Substitutions in an antibody Fv against a bacterial acyl carrier protein

Target, bacterial acyl carrier protein: MSVQHEIRQFIIDNFLMGQDSDDLKDDSSFLEEGVIDSTGVLELVGFLEENYNIKVEDEELIPENLDSIKNICAYIKLKRSN

Starting Fv, heavy chain (HC) and light chain (LC), each numbered sequentially: VH: QVQLQESGPGLVKPSETLSLTCTVSGGSVSRRNLYWGWIRQPPGKGLEWIGSIDHSGSTYYNPSLKSRVTISVDTSKNQFSLKMNSMTAADTAVYYCARETEGSYDAFGLSLRLRVRYWGQGTLVTVSS VL: QSALTQPPSVSGAPGQRVAISCTGSSANIGAGMAVHWYQQLPRTAPKLLIYGGSLRASGVPDRFSGSQSGTSASLVITGLQPEDEADYFCQSWDVSLNAAVFGTGTKVTVL

Structure prediction before any mutation:
Amino acid sequence: MSVQHEIRQFIIDNFLMGQDSDDLKDDSSFLEEGVIDSTGVLELVGFLEENYNIKVEDEELIPENLDSIKNICAYIKLKRSN
Amino acid sequence: QVQLQESGPGLVKPSETLSLTCTVSGGSVSRRNLYWGWIRQPPGKGLEWIGSIDHSGSTYYNPSLKSRVTISVDTSKNQFSLKMNSMTAADTAVYYCARETEGSYDAFGLSLRLRVRYWGQGTLVTVSS
Amino acid sequence: QSALTQPPSVSGAPGQRVAISCTGSSANIGAGMAVHWYQQLPRTAPKLLIYGGSLRASGVPDRFSGSQSGTSASLVITGLQPEDEADYFCQSWDVSLNAAVFGTGTKVTVL
Repeated sequence: MSVQHEIRQFIIDNFLMGQDSDDLKDDSSFLEEGVIDSTGVLELVGFLEENYNIKVEDEELIPENLDSIKNICAYIKLKRSN
Repeated sequence: QVQLQESGPGLVKPSETLSLTCTVSGGSVSRRNLYWGWIRQPPGKGLEWIGSIDHSGSTYYNPSLKSRVTISVDTSKNQFSLKMNSMTAADTAVYYCARETEGSYDAFGLSLRLRVRYWGQGTLVTVSS
Repeated sequence: QSALTQPPSVSGAPGQRVAISCTGSSANIGAGMAVHWYQQLPRTAPKLLIYGGSLRASGVPDRFSGSQSGTSASLVITGLQPEDEADYFCQSWDVSLNAAVFGTGTKVTVL
């Protein structure tokens, strides 16, 4: 499966309680749409580190990296190319 | 796309109960981390938050209105509703239903108490004998 | 007072900068509660413009910016355009009331 599909499925399963993704577009802001709370950001980071073998640094916990499926996919691509 | 639509009577007699319903499409009223709210605006005036209900059925009311207000959710119809007792001319307003987000988002250092992302188009309720 | 205070009106010519103040208290903005801003075009519902003090909602041009400090917040519109003529409301949470509180509203007129 693509990284995008894996991220989307994780968000649906863990934060939307398995509900349909109709109100979750790839560029939807998690902050703006209330998808993830503070505990959810930490759970997301744990998932990314484990599944994509990357290290998320504290200064990388910013909306530009983590606030949408699209941002996360771009962030993973960048981290893997390093 | 999430859409909210108010329905209910446009005219209410003094001392009677207003009953409004908001129908949600493109999203679920059962979604975690969201609140479903009512906000009103008297003609030519500012906005007043009435109250909200979350996915668990917990309600939150403006203290100035709390004694007269009930907000409820019907998950089977994907709707939420407002009842406001003892209406007076001062309650004449456009009533908006709203989808709200809650809470702090501590990982980004933000305290994001209740903001309205989606508004219904509003329905005018006139209180007149 | 249970409302956030805004100037009743501000005006500017196209291309100019206008700023809208939002003044609260230690029970809301001064308690660290974020300020959100809404734009209301004539005869329409309000629309989320800025949230969390400074974050732009989706589709909002970068000529809109927000900030907050102490008990106050500010919305700045640069490069003012005719379509920016609207009412603008700030909103926060009041911990003493346990309620959302809105600003008194500001009409922006484009000259």

All structures and binding effects here are computer predictions, and none has been measured.

Round 1. What does HC p.Arg32Tyr, in CDR-H1, do to the starting design? Result: Predicted binding is essentially unchanged. The arginine lies against target Met17, and the tyrosine does the same, which suggests that this contact depends on a nonpolar surface more than on charge. Elsewhere, HC Asn33 gains a hydrogen bond to the backbone of target Gly34, HC Arg99 forms a salt bridge with target Asp23, and HC Ser104 and target Ser38 bond backbone to backbone. These additions bring no net advantage, so the starting design remains the parent sequence, on which the next round is built and against which it is judged.

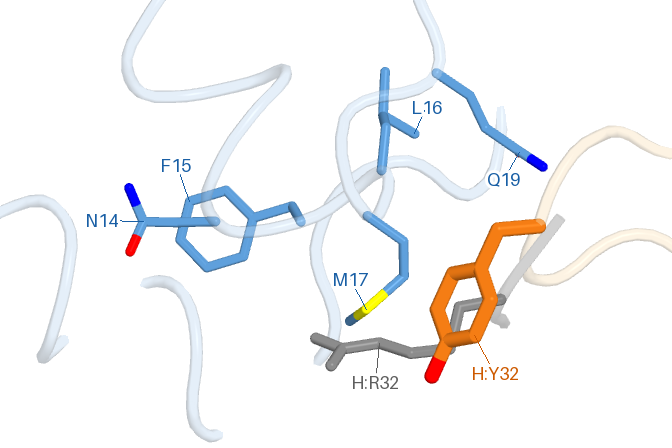
HC p.Arg32Tyr near target Leu16, Met17 and Gln19, with the old side chain in gray, the new one in orange and target residues in blue. Throughout, dashed lines are the polar contacts of just the one model drawn; the discussion ignores those that don't recur across predictions.

Round 2. How does reversing a charge in CDR-H3 with HC p.Arg115Glu affect the design? Result: The substitution is expected to reduce affinity sharply. Arg115 donates a hydrogen bond to the backbone of target Leu31 and rests against target Glu32. The variant cannot be placed reliably on the target, so its contacts are unknown. A likely explanation is that glutamate cannot donate that bond and also brings a negative charge close to the acidic pair of target Glu32 and Glu33. Arg115 stays.

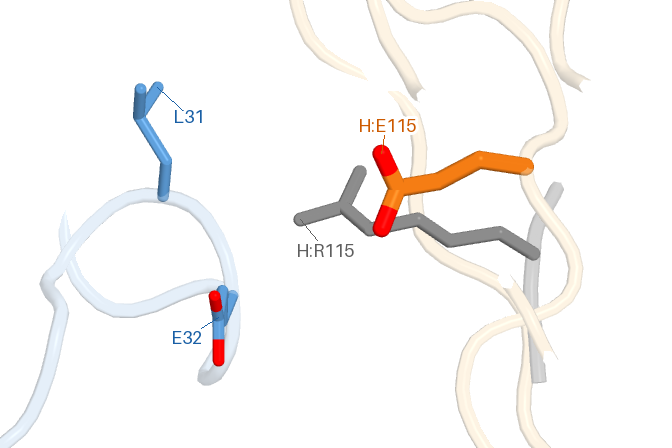
HC p.Arg115Glu with target Leu31 and Glu32.

Round 3. What follows from putting an aromatic ring into CDR-H1 with HC p.Gly26Tyr? Result: The variant performs about as well as the parent sequence in silico. Gly26 only grazes target Asp23, and the tyrosine makes an equally faint contact with target Asp22. HC Arg99 again picks up a salt bridge to target Asp23, with no overall benefit. Position 26 seems to sit at the rim of the interface, where a large side chain fits but finds little to bury. The substitution is not kept.

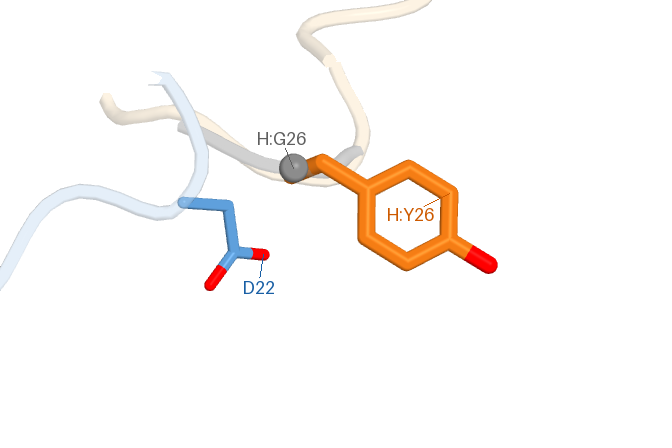
HC p.Gly26Tyr beside target Asp22.

Round 4. What happens when HC p.Tyr105Leu trades a CDR-H3 ring for a branched aliphatic side chain? Result: The exchange is predicted to be harmless, though no better. Tyr105 covers target Leu31, Ile36, Asp37 and Val41. Leucine no longer reaches Val41 but keeps the rest. This largely hydrophobic patch apparently accepts a smaller nonpolar residue, with neither the ring nor its hydroxyl being essential. The parent sequence retains tyrosine.

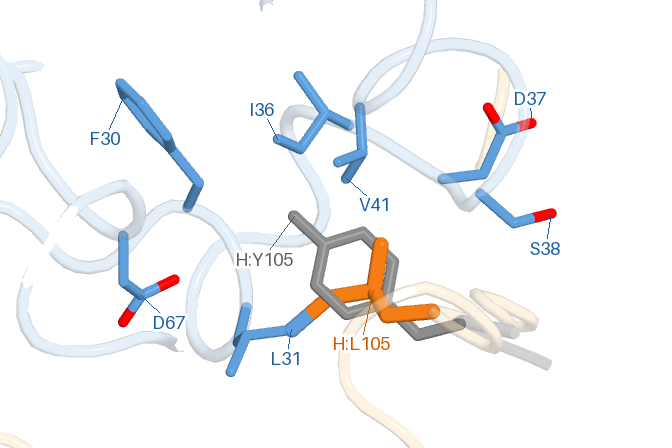
HC p.Tyr105Leu among target Leu31, Ile36, Asp37 and Val41.

Round 5. How does the design respond to larger side chains at both of those positions, HC p.Gly26His + HC p.Tyr105Trp? Result: Predicted binding stays about level. His26 merely brushes target Ser21, in place of glycine's faint contact with target Asp23. Trp105 preserves the tyrosine's contacts and adds a hydrogen bond to the backbone of target Ile36. However, HC Arg32 loses touch with target Met17, and HC Ala107 with target Val41. Gains and losses may offset each other, although the separate effects of the two substitutions are unknown. Neither is carried forward.

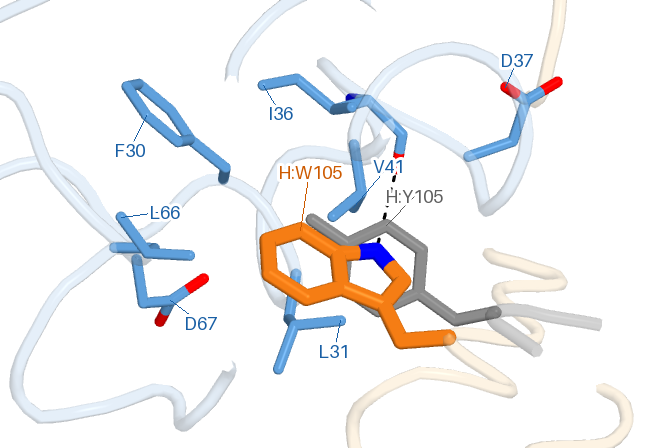
HC p.Tyr105Trp, one of this round's two substitutions, with target Leu31, Ile36, Asp37 and Val41.

Round 6. What is the effect of adding a positive charge to CDR-H1 through HC p.Ser28Arg? Result: No appreciable change in affinity is expected. Ser28 just reaches target Gln19, and the longer arginine skims Gln19 and Ser21 without forming a salt bridge. The target is acidic, but an extra charge at the edge of the site probably offers little unless it finds a partner. Ser28 remains in the parent sequence.

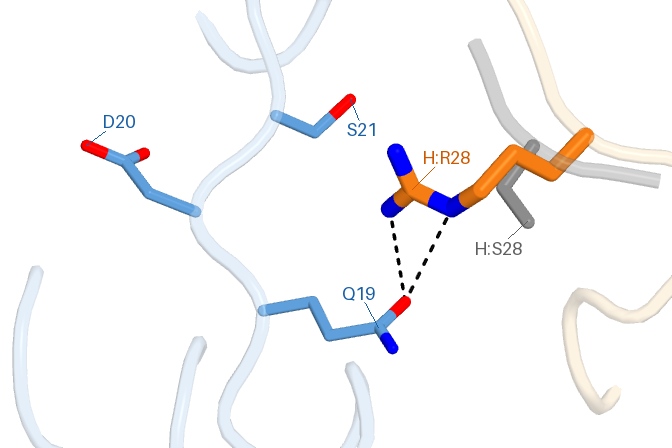
HC p.Ser28Arg near target Gln19, Asp20 and Ser21.

Round 7. What comes of replacing a CDR-H3 tyrosine and a framework tyrosine together, HC p.Tyr118Phe + LC p.Tyr51Leu? Result: The pair is predicted to be harmful. In the parent sequence, HC Tyr118 lies against target Glu33 and hydrogen bonds to it, while LC Tyr51 hydrogen bonds to target Ser29 and leans on target Leu31 and Glu32. Both replacements remove a hydroxyl, and leucine also removes the ring. The variant has no dependable modelled position on the target. Loss of polar anchoring is a plausible cause, but it cannot be assigned to either substitution alone. Both tyrosines are retained.

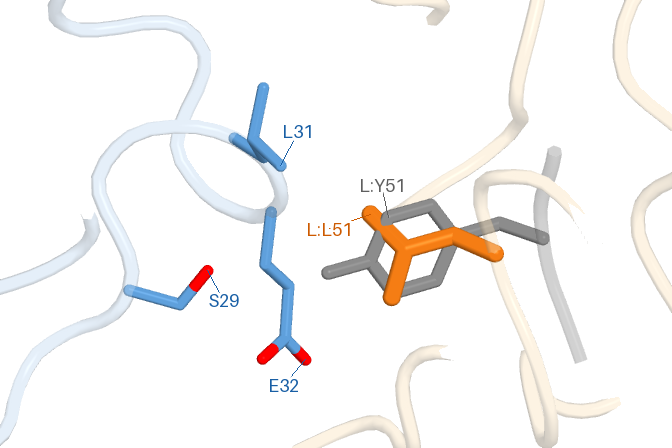
LC p.Tyr51Leu, one of this round's two substitutions, with target Ser29, Leu31 and Glu32.

Round 8. How does the design fare when two CDR-H3 arginines are exchanged in HC p.Arg115Met + HC p.Arg117Lys? Result: Predicted binding is improved. Met115 gives up the arginine's hydrogen bond to the backbone of target Leu31 but still rests against target Glu32. Lys117 keeps the packing and salt bridge with Glu32, while the bridge to target Glu33 disappears. Elsewhere, HC Arg99 gains a hydrogen bond to the Glu32 backbone, the backbone of HC Ser104 bonds to target Ser38, and LC Leu55 meets target Pro63.

Less crowding of bulky, positive groups may let the loop settle more comfortably, though neither substitution can be credited separately. Since position 115 can do without its positive charge and hydrogen bond here, the predicted harm in round 2 more probably comes from introducing an acid. This variant becomes the parent sequence.

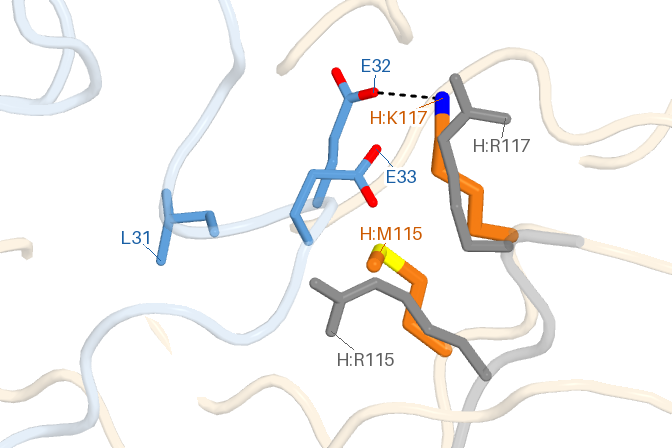
HC p.Arg115Met + HC p.Arg117Lys alongside target Leu31, Glu32 and Glu33.

Round 9. What does one extra methyl group in CDR-H3, HC p.Ser111Thr, do? Result: The variant outperforms the parent sequence in silico. Neither serine nor threonine makes a lasting contact with the target. The only differences are losses: the backbone hydrogen bond from HC Ser104 to target Ser38, and a contact between HC Leu112 and target Leu31. The contacts therefore do not explain the gain. The β-branched threonine might steady the long loop, but that is conjecture. Thr111 joins the parent sequence.

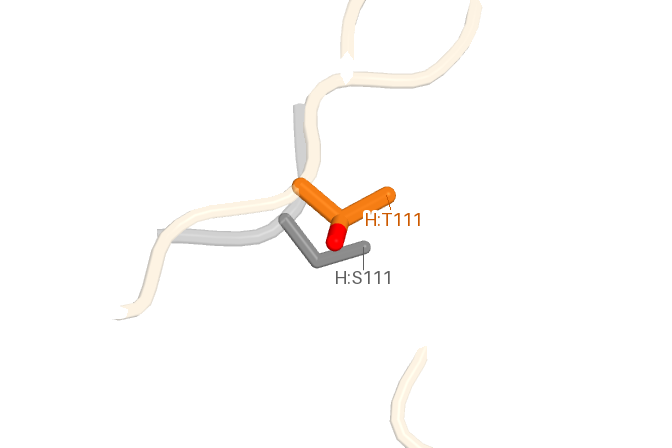
HC p.Ser111Thr, with no target residue near enough to be drawn.

Round 10. How does a charged residue compare with the CDR-H3 tyrosine in HC p.Tyr105Arg? Result: Predicted binding is reduced. In the current parent sequence, Tyr105 sits against target Leu31 and Asp37 and hydrogen bonds to the backbone of target Ile36. Arginine holds no stable contact, even with the acidic Asp37. HC Leu110 also comes away from target Leu31, and a regained hydrogen bond from LC Tyr51 to target Ser29 does not compensate. Given the earlier tolerance of leucine and tryptophan, this position appears to need hydrophobic bulk more than a particular shape. Tyr105 stays.

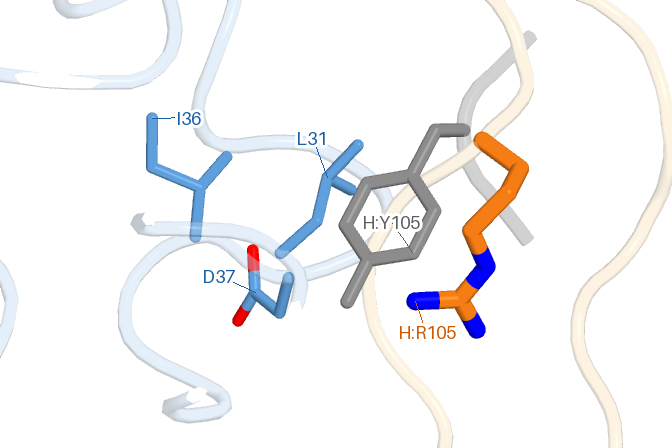
HC p.Tyr105Arg with target Leu31, Ile36 and Asp37.

Round 11. What is the outcome of enlarging a small CDR-H3 side chain with HC p.Ala107Leu? Result: This substitution is expected to reduce affinity. Ala107 nestles against the helical target residues Val41 and Leu42. Leucine loses both and touches target Pro63 instead, while LC Tyr51 again bonds to target Ser29. The switch of partners suggests that leucine is too large for the alanine's place and shifts the loop, so added hydrophobicity does not make up for a poorer fit. The parent sequence keeps Ala107.

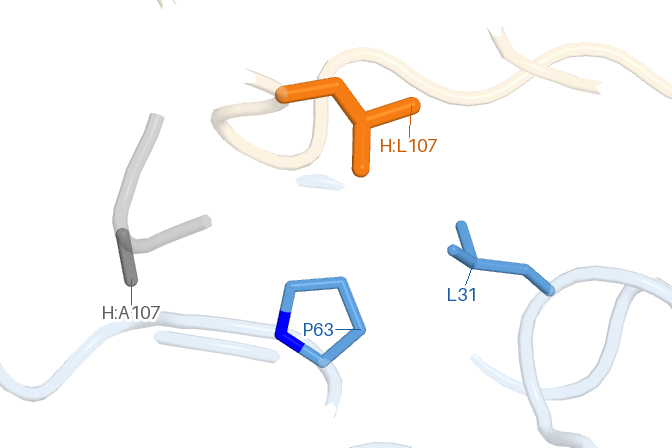
HC p.Ala107Leu with target Leu31 and Pro63, the old binder being overlaid on the new pose.

Round 12. How does HC p.Thr101Tyr, near the start of CDR-H3, change things? Result: The variant underperforms by a wide margin in silico. Thr101 lies in light contact with the target stretch from Leu31 to Gly34, whereas tyrosine presses directly against Gly34. That added contact does not itself explain the drop. One inference is that the space is too tight for an aromatic ring, which would disturb the fit around target Glu32 and Glu33. The substitution is discarded.

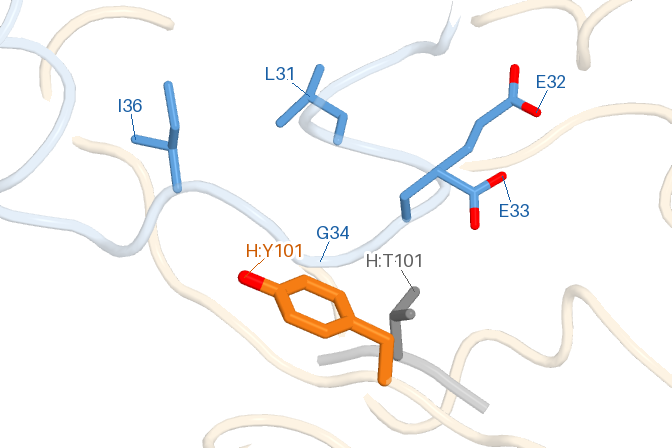
HC p.Thr101Tyr facing target Leu31, Glu32, Glu33 and Gly34.

Round 13. What happens when HC p.Arg31Tyr swaps a CDR-H1 arginine for an aromatic residue? Result: The swap is predicted to be harmful. Arg31 hydrogen bonds to the backbone of target Glu33 and Gly34, a role that suits its long reach and hydrogen-donating guanidinium group. Tyrosine loses these bonds and only glances off target Gln19, which probably accounts for the decline. The same exchange is tolerated next door at HC position 32, where the arginine only supplies packing. Arg31 is kept.

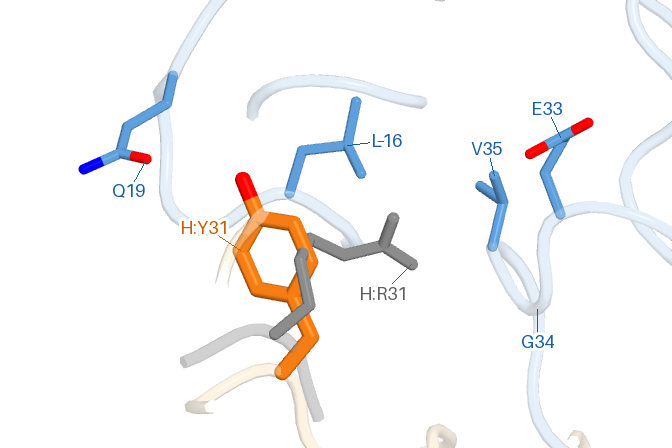
HC p.Arg31Tyr near target Gln19, Glu33 and Gly34.

Round 14. What does replacing a hydroxyl with a methyl group in CDR-H3, HC p.Thr101Val, do? Result: The substitution is expected to enhance affinity. Threonine's light contacts with target Leu31 through Gly34 give way to firm packing of valine against Gly34. Tyrosine also reaches Gly34, so that contact alone cannot be the reason. Valine keeps nearly the size and shape of threonine, and probably fills the narrow space without crowding it or burying an unpaired hydroxyl. Val101 enters the parent sequence.

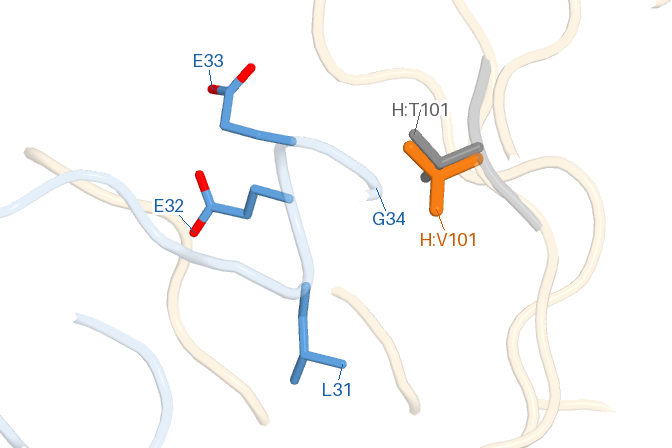
HC p.Thr101Val next to target Leu31, Glu32, Glu33 and Gly34.

Round 15. What is the effect of shortening a polar CDR-H1 side chain with HC p.Asn33Ser? Result: Predicted binding is practically unchanged. Asn33 hydrogen bonds to the backbone of target Gly34, while the shorter serine makes only passing contact with target Gly34 and Asp37. HC Tyr105 meanwhile gains packing against target Ile36. Either the hydrogen bond contributes little or the new packing offsets its loss. Asn33 is retained.

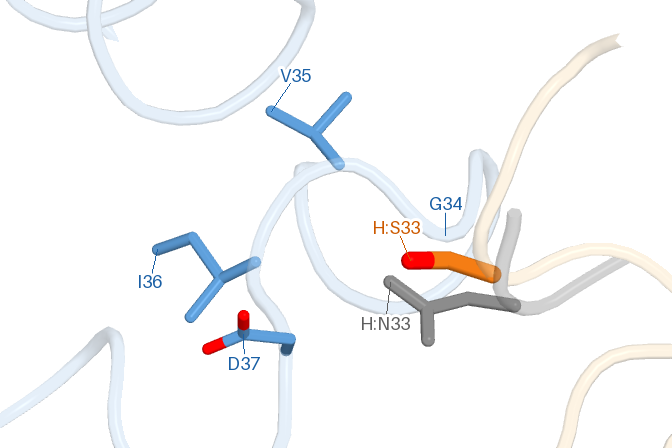
HC p.Asn33Ser near target Gly34, Ile36 and Asp37.

The best design overall is the parent sequence from round 14, carrying HC p.Thr101Val + HC p.Ser111Thr + HC p.Arg115Met + HC p.Arg117Lys with the LC unaltered. It far outperforms the starting design in silico, and its interface is modelled with confidence.

Final sequence: VH: QVQLQESGPGLVKPSETLSLTCTVSGGSVSRRNLYWGWIRQPPGKGLEWIGSIDHSGSTYYNPSLKSRVTISVDTSKNQFSLKMNSMTAADTAVYYCAREVEGSYDAFGLTLRLMVKYWGQGTLVTVSS VL: QSALTQPPSVSGAPGQRVAISCTGSSANIGAGMAVHWYQQLPRTAPKLLIYGGSLRASGVPDRFSGSQSGTSASLVITGLQPEDEADYFCQSWDVSLNAAVFGTGTKVTVL

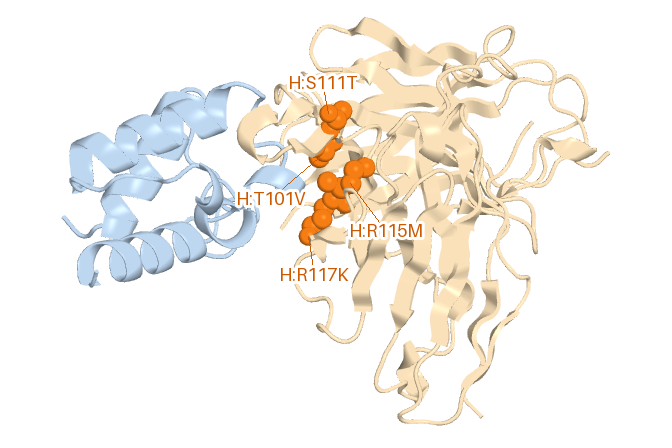
The whole final complex, with the target in pale blue, the binder in pale orange and the side chains that differ from the start as orange spheres.

What does this target want from a binder? The predictions favor nonpolar CDR-H3 side chains over its hydrophobic patch. HC Phe108, never varied here, spans target Leu31, Val41, Leu61, Ile62, Pro63 and Leu66, supported by HC Leu110 on Leu31 and LC Leu55 on Pro63. HC position 105 suits an aromatic or sizeable aliphatic residue. Tight spots favor compact ones: alanine at HC 107 against target Val41 and Leu42, and valine at HC 101 against target Gly34.

Around target Glu32, Glu33 and Gly34, the predictions favor well-placed positive charges and hydrogen bond donors. HC Lys117 and Arg99 form salt bridges with Glu32 and Glu33 respectively, HC Arg31 holds the target backbone, HC Tyr118 bonds to Glu33, and LC Ser58 bonds to Glu32, with LC Tyr51 packed alongside. Methionine at HC 115 is favored in combination with Lys117, and threonine at HC 111 is favored without any steady target contact.

The changes predicted to be harmful are an acid at HC 115, arginine at HC 105, bulky residues at HC 101 or 107, tyrosine in place of HC Arg31, and replacing HC Tyr118 and LC Tyr51 together. The substitutions tried at HC 26, 28, 32 and 33 make little predicted difference.